Scientist: The target is the hydrogenase assembly chaperone HypC/HupF: MCLAVPARVIEVNGDIAIVEFGGAKRKVNITLIDTPNIGDYVLVHVGYAIQRMDPDEAHETLRVWEEILKQ

The starting design is an 85-residue minibinder: SLEEKRLILKYAKLQAKLAAKVIKKFKGLEPMEKDLKESYNVLKKFIKDPENEENTNKLIEVYEDSRDFMGKHADKMIELLKKNQ

A model of the two together, with the target as the first chain:
Amino acid sequence: MCLAVPARVIEVNGDIAIVEFGGAKRKVNITLIDTPNIGDYVLVHVGYAIQRMDPDEAHETLRVWEEILKQ
Amino acid sequence: SLEEKRLILKYAKLQAKLAAKVIKKFKGLEPMEKDLKESYNVLKKFIKDPENEENTNKLIEVYEDSRDFMGKHADKMIELLKKNQ
């Protein structure tokens, strides 16, 4: 049972993108969506980008994560 | 603390909102739809009754399953959930 997590695209190479979440880089499969651009936000579930996200929505969630880390 | 509980609940609500949007769009994408629905249902039960120990334990399982991607963020959430049980 995995969460869907927003992440920022930093590289795109064919069927794979490198995304950033919390300062860490992860490989994700992007074959379920139209090819994202570098700087786009995607929602990631079980190693797949499943949706492109509005940047404001992504930032809202990510801000809460940064606040939680400070606890 | 009350602040920690408030943040845990705020994030659960945001995650549930994101899951709900995607579940509607990806109906029939098995097994991803099933797995996402399971974590969404855990989030919903926790939001309804965050003082219920079973709901908290299930949410801890969701973060444990998510650790490969989330790393230190999942670890911190697990710590906070256990601390505030």

Where do they meet?

Colleague: All structures and binding outcomes here are computed, not measured. Binder helices 1 and 4 lie against the target's C-terminal helix, around Trp65 and Ile68. Helices 2 and 3 hydrogen-bond to the backbone of the target's first three residues, and helix 3 also covers hydrophobic strand residues, including target Val5 and Phe21.

Scientist: Is Phe26→Thr + Leu80→Ser in the binder harmful or helpful?

Colleague: Helpful, the prediction suggests, so this becomes the parent sequence. In helix 1, Phe26 rests on target Ile50, which threonine only grazes. In helix 4, serine gives up leucine's contact with target Gln71. These reduced contacts don't explain the gain.

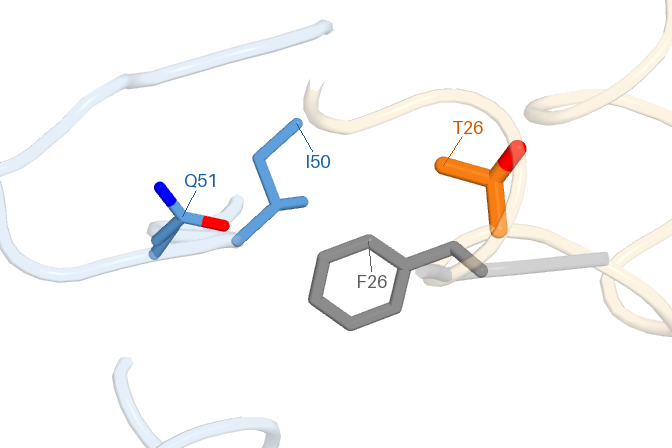
Phe26→Thr near target Ile50 and Gln51, with the old side chain gray, the new one orange and target residues blue. Here and below, any dashes link polar atoms that lie close in one sampled model; the discussion ignores those that don't recur across predictions.

Scientist: Would Gln15→Tyr + Lys25→Leu mature affinity?

Colleague: No, it erodes predicted affinity. Leu25 adds contact with target Ile50, but Tyr15, also in helix 1, loses glutamine's hydrogen bond to the backbone of target Ala4. A bulky ring may fit there less well than a slim amide.

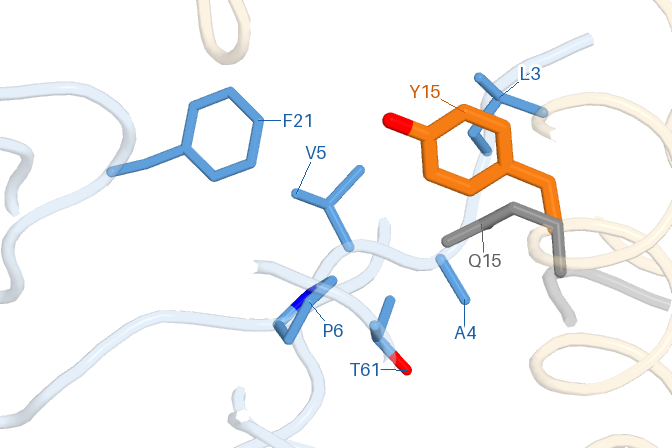
Gln15→Tyr beside target Leu3, Ala4 and Val5.

Scientist: What would you expect from Met70→Phe + Lys76→Leu?

Colleague: Expect much weaker binding. In helix 3, Met70 touches target Leu3, Val5, Phe21 and Trp65, and the rigid phenylalanine misses that tryptophan. In helix 4, leucine cannot replace lysine's hydrogen bond to the backbone of target Gln71. Either loss could matter.

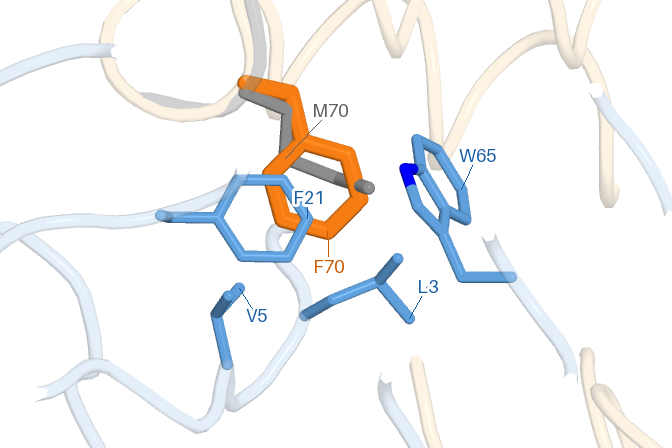
Met70→Phe among target Leu3, Val5, Phe21 and Trp65.

Scientist: Does Leu7→Met + Gln15→Ile help or harm?

Colleague: It harms modelled binding. Along helix 1, position 7 shifts from target Gln71 toward Val64. Ile15 reaches target Val5 and Thr61 but gives up both the Leu3 contact and the Ala4 hydrogen bond, so the extra hydrophobic surface may be a poor trade.

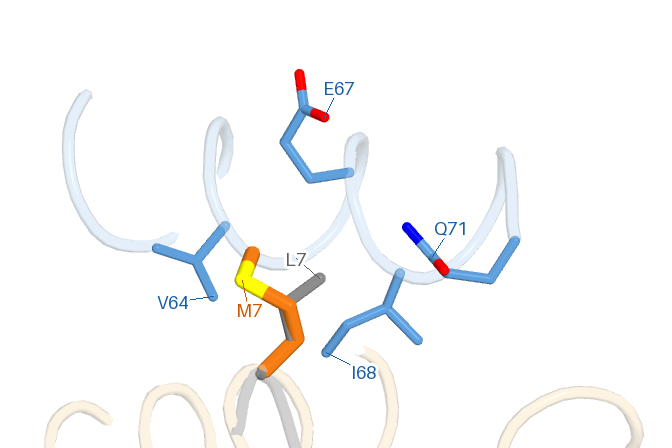
Leu7→Met beside target Val64, Glu67, Ile68 and Gln71.

Scientist: Would Tyr11→Phe + Met32→Ile count as affinity-maturing?

Colleague: No, computed affinity falls. Phe11 keeps tyrosine's neighbours on the target helix. In helix 2, however, Met32 spans target Leu32, His45, Val46 and Tyr48, while the shorter, branched isoleucine retains only Tyr48. That makes position 32 the likelier cause.

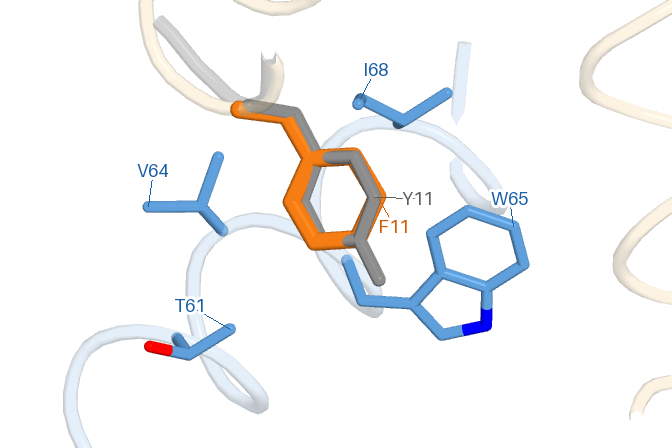
Tyr11→Phe against target Thr61, Val64, Trp65 and Ile68.

Scientist: What should happen with Leu7→Tyr + Thr26→Ile?

Colleague: Expect weaker binding, likely. Tyr7 keeps target Glu67 and Ile68 but loses Gln71. Ile26 restores hydrophobic contact with target Ile50, yet the pair still trails the parent sequence.

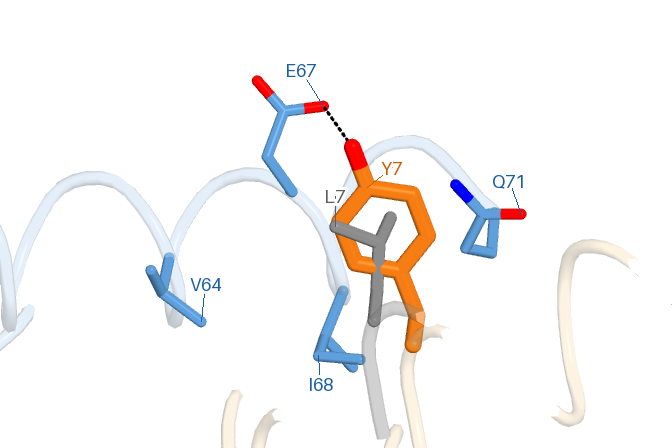
Leu7→Tyr near target Glu67, Ile68 and Gln71.

Scientist: Is Phe69→Leu + Gly71→Trp harmful or helpful?

Colleague: Very harmful, by prediction. From helix 3, Phe69 contacts target Val5, Ala7, Val19, Phe21, Arg26 and Val44, and its backbone hydrogen-bonds to that arginine. Leucine keeps only target Val5 and Val44, probably underfilling the site. The new loop tryptophan reaches target Phe21, Ala24, Lys25 and Arg26 without rescuing the variant.

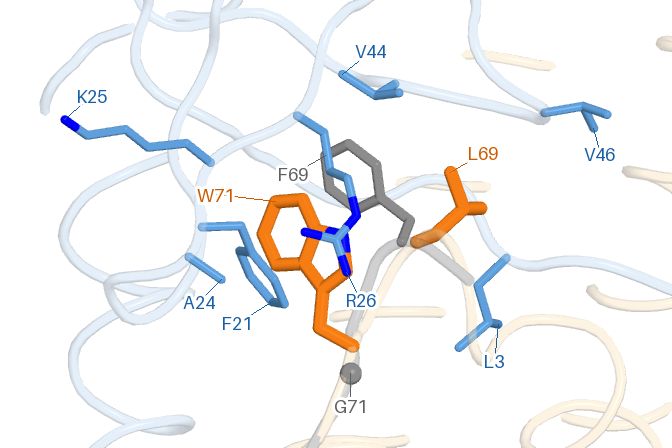
Phe69→Leu + Gly71→Trp around target Phe21, Arg26 and Val44.

Scientist: Would Leu18→His + Val62→Phe improve affinity?

Colleague: No, predicted affinity drops. In helix 1, His18 trades contact with target Glu57 for a hydrogen bond to Thr61, but puts a polar ring against hydrophobic target Leu43 and Met53, which may be costly. In helix 3, the larger Phe62 keeps target Leu3 and loses Met1.

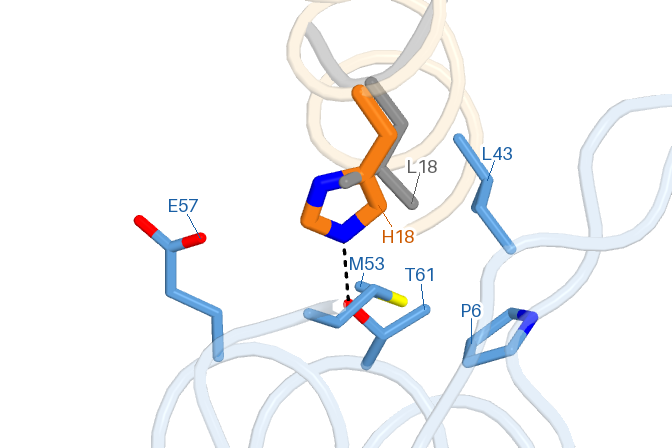
Leu18→His among target Leu43, Met53, Glu57 and Thr61.

Scientist: What would you expect from Ile8→Phe alone?

Colleague: Weaker binding is expected. Both side chains merely brush target Ile68 from helix 1. Binder Gln15 loses its hydrogen bond to target Ala4, but the direct contacts offer no explanation.

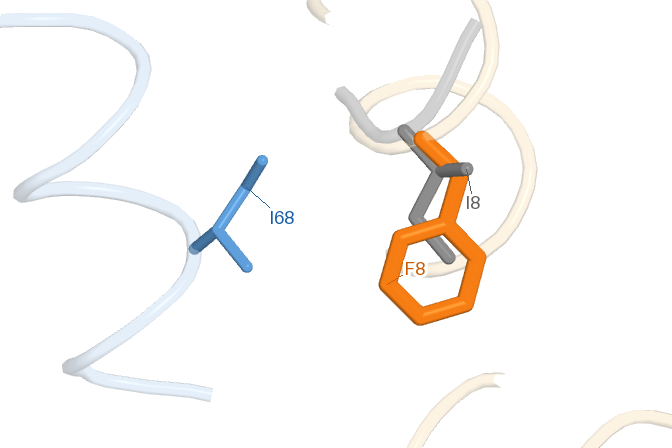
Ile8→Phe near target Ile68.

Scientist: Does Phe69→Trp + Ala74→Leu help or hurt?

Colleague: It hurts predicted binding badly. Trp69 leaves target Val5, Ala7, Val19 and Phe21 for Val28 and Gly47, and the hydrogen bond to target Arg26 disappears. The larger ring seemingly cannot sit where phenylalanine does. Leu74 in helix 4 gains contact with target Leu3, though its separate effect is unknown.

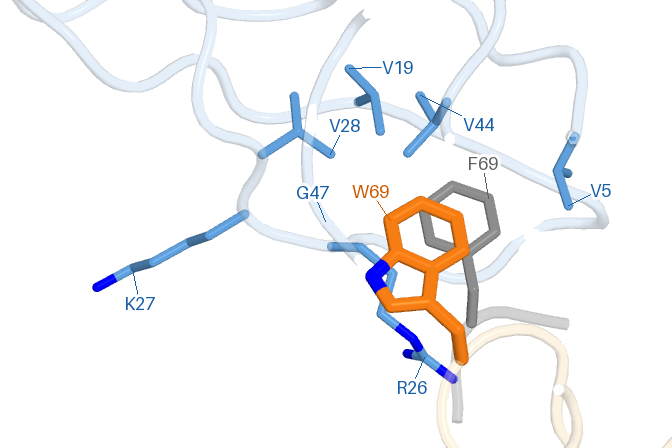
Phe69→Trp among target Val5, Arg26, Val28 and Val44.

Scientist: Is Asp65→Ile + His73→Leu an affinity-maturing change?

Colleague: No, it erodes modelled affinity. Asp65 in helix 3 hydrogen-bonds to the backbone of target Met1, which isoleucine's side chain cannot do. In helix 4, Leu73 swaps target Gly22 for Ile68 while keeping Phe21, Trp65 and Leu69. The missing polar bond is a plausible cost.

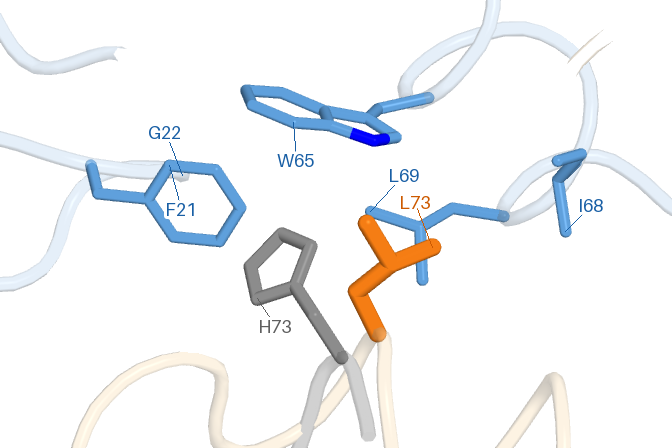
His73→Leu beside target Phe21, Gly22, Trp65, Ile68 and Leu69.

Scientist: What if Leu36→Phe is applied?

Colleague: Expect far weaker binding. Leu36 in helix 2 leans on target His45. Phenylalanine also reaches target Ala4 and Ile50, but binder Leu29 loses target Leu32, and binder Met32 loses target Val46. The ring may be crowding its neighbours out of place.

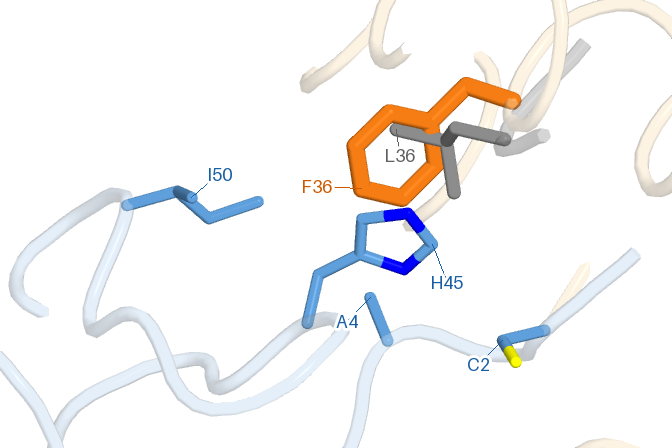
Leu36→Phe beside target Ala4, His45 and Ile50.

Scientist: Is Val62→Ile harmful or helpful?

Colleague: Harmful, according to the prediction. Both residues touch target Met1 and Leu3, but binder Ser39 and Leu43 lose their packing against that segment, and binder Gln15 loses its hydrogen bond. Space around the target's N-terminus may be too tight for an extra carbon.

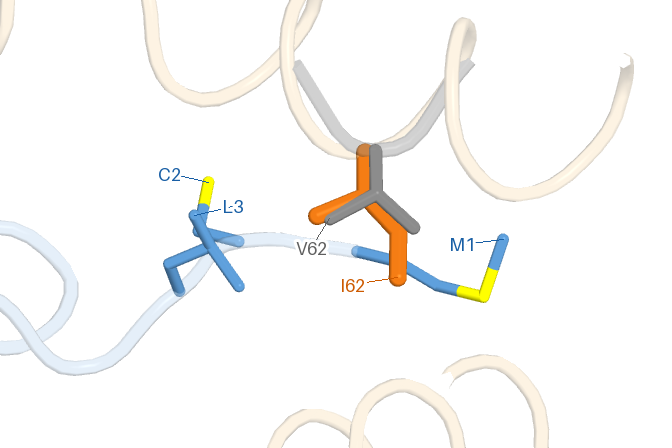
Val62→Ile against target Met1, Cys2 and Leu3.

Scientist: Would Glu3→Lys mature affinity?

Colleague: No, computed affinity stays about flat, and the parent sequence stands. At the start of helix 1, lysine settles against target Gln71, which glutamate hardly reaches. This peripheral spot seems to tolerate either charge.

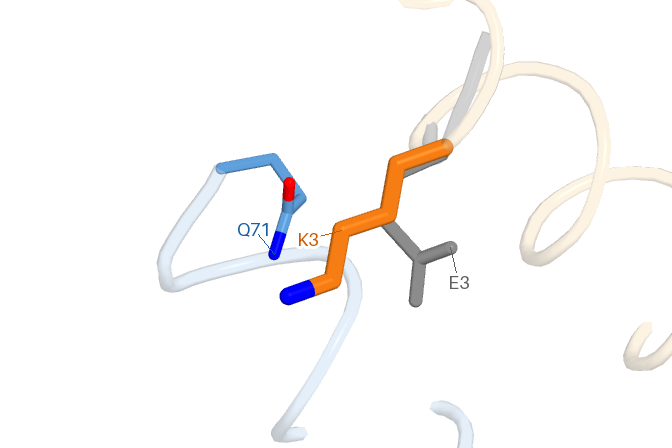
Glu3→Lys near target Gln71.

Scientist: What would you expect from Tyr11→Met?

Colleague: Expect stronger binding, probably, and the mutation joins the parent sequence. Like tyrosine, methionine contacts target Thr61, Val64, Trp65 and Ile68, and its flexible chain may follow that surface better. Binder Lys76 gains packing against target Ile68 and Gln71. Binder Gln15 loses its hydrogen bond here too, so that bond appears dispensable.

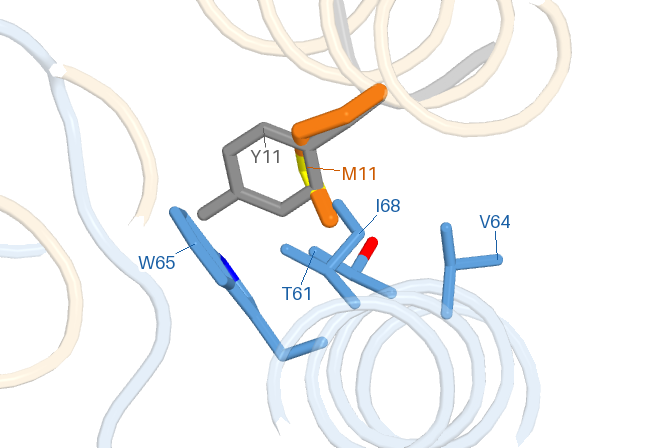
Tyr11→Met against target Thr61, Val64, Trp65 and Ile68.

Scientist: Is Val22→Gly + Lys25→Ala harmful or helpful?

Colleague: Helpful in the prediction, and both are carried forward. Val22 contacts target Ile50 and Gln51, whereas glycine only skims Leu43 and Ile50. Ala25 keeps lysine's contact with target Gln51. Smaller side chains might let helix 1 settle against the target's strands, but the contacts don't establish that.

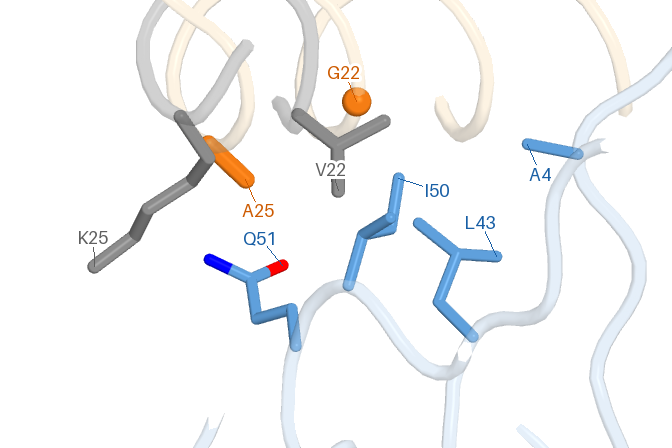
Val22→Gly + Lys25→Ala facing target Leu43, Ile50 and Gln51.

Scientist: Which variant comes out best overall?

Colleague: The one carrying Tyr11→Met + Val22→Gly + Lys25→Ala + Phe26→Thr + Leu80→Ser. It has a confidently modelled interface and is predicted to bind far better than the start: SLEEKRLILKMAKLQAKLAAKGIKATKGLEPMEKDLKESYNVLKKFIKDPENEENTNKLIEVYEDSRDFMGKHADKMIESLKKNQ

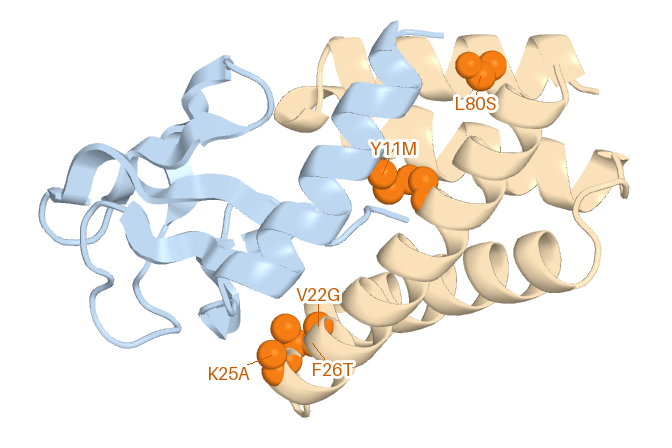
The final complex, with the target pale blue, the binder pale orange and side chains that differ from the start as orange spheres.

Scientist: So what does this target want from a binder?

Colleague: The predictions favor hydrophobic side chains of closely matched size. On the binder, that means Phe69 and Met70 over the strand patch, Met32 and Leu36 beside target His45, and a compact Val62 at the target's N-terminus. Binder Leu7, Leu18 and a flexible Met11 line the target's C-terminal helix, while small residues are favored at binder positions 22, 25 and 26.

The favored design also keeps its polar partners. Binder Asp35, Ser39, Asp65 and Ser66 hydrogen-bond to the target's N-terminal backbone, binder Lys76 bonds to the backbone of target Gln71, and binder Lys21 forms a salt bridge with target Glu57.

The predictions argue against extra bulk at binder positions 8, 36 and 62, and against resizing Phe69 or replacing Met70 and Lys76. Only the preferences at 8, 11, 36 and 62 rest on single mutations, so treat the others more cautiously. Added contact alone is a poor guide to predicted binding here.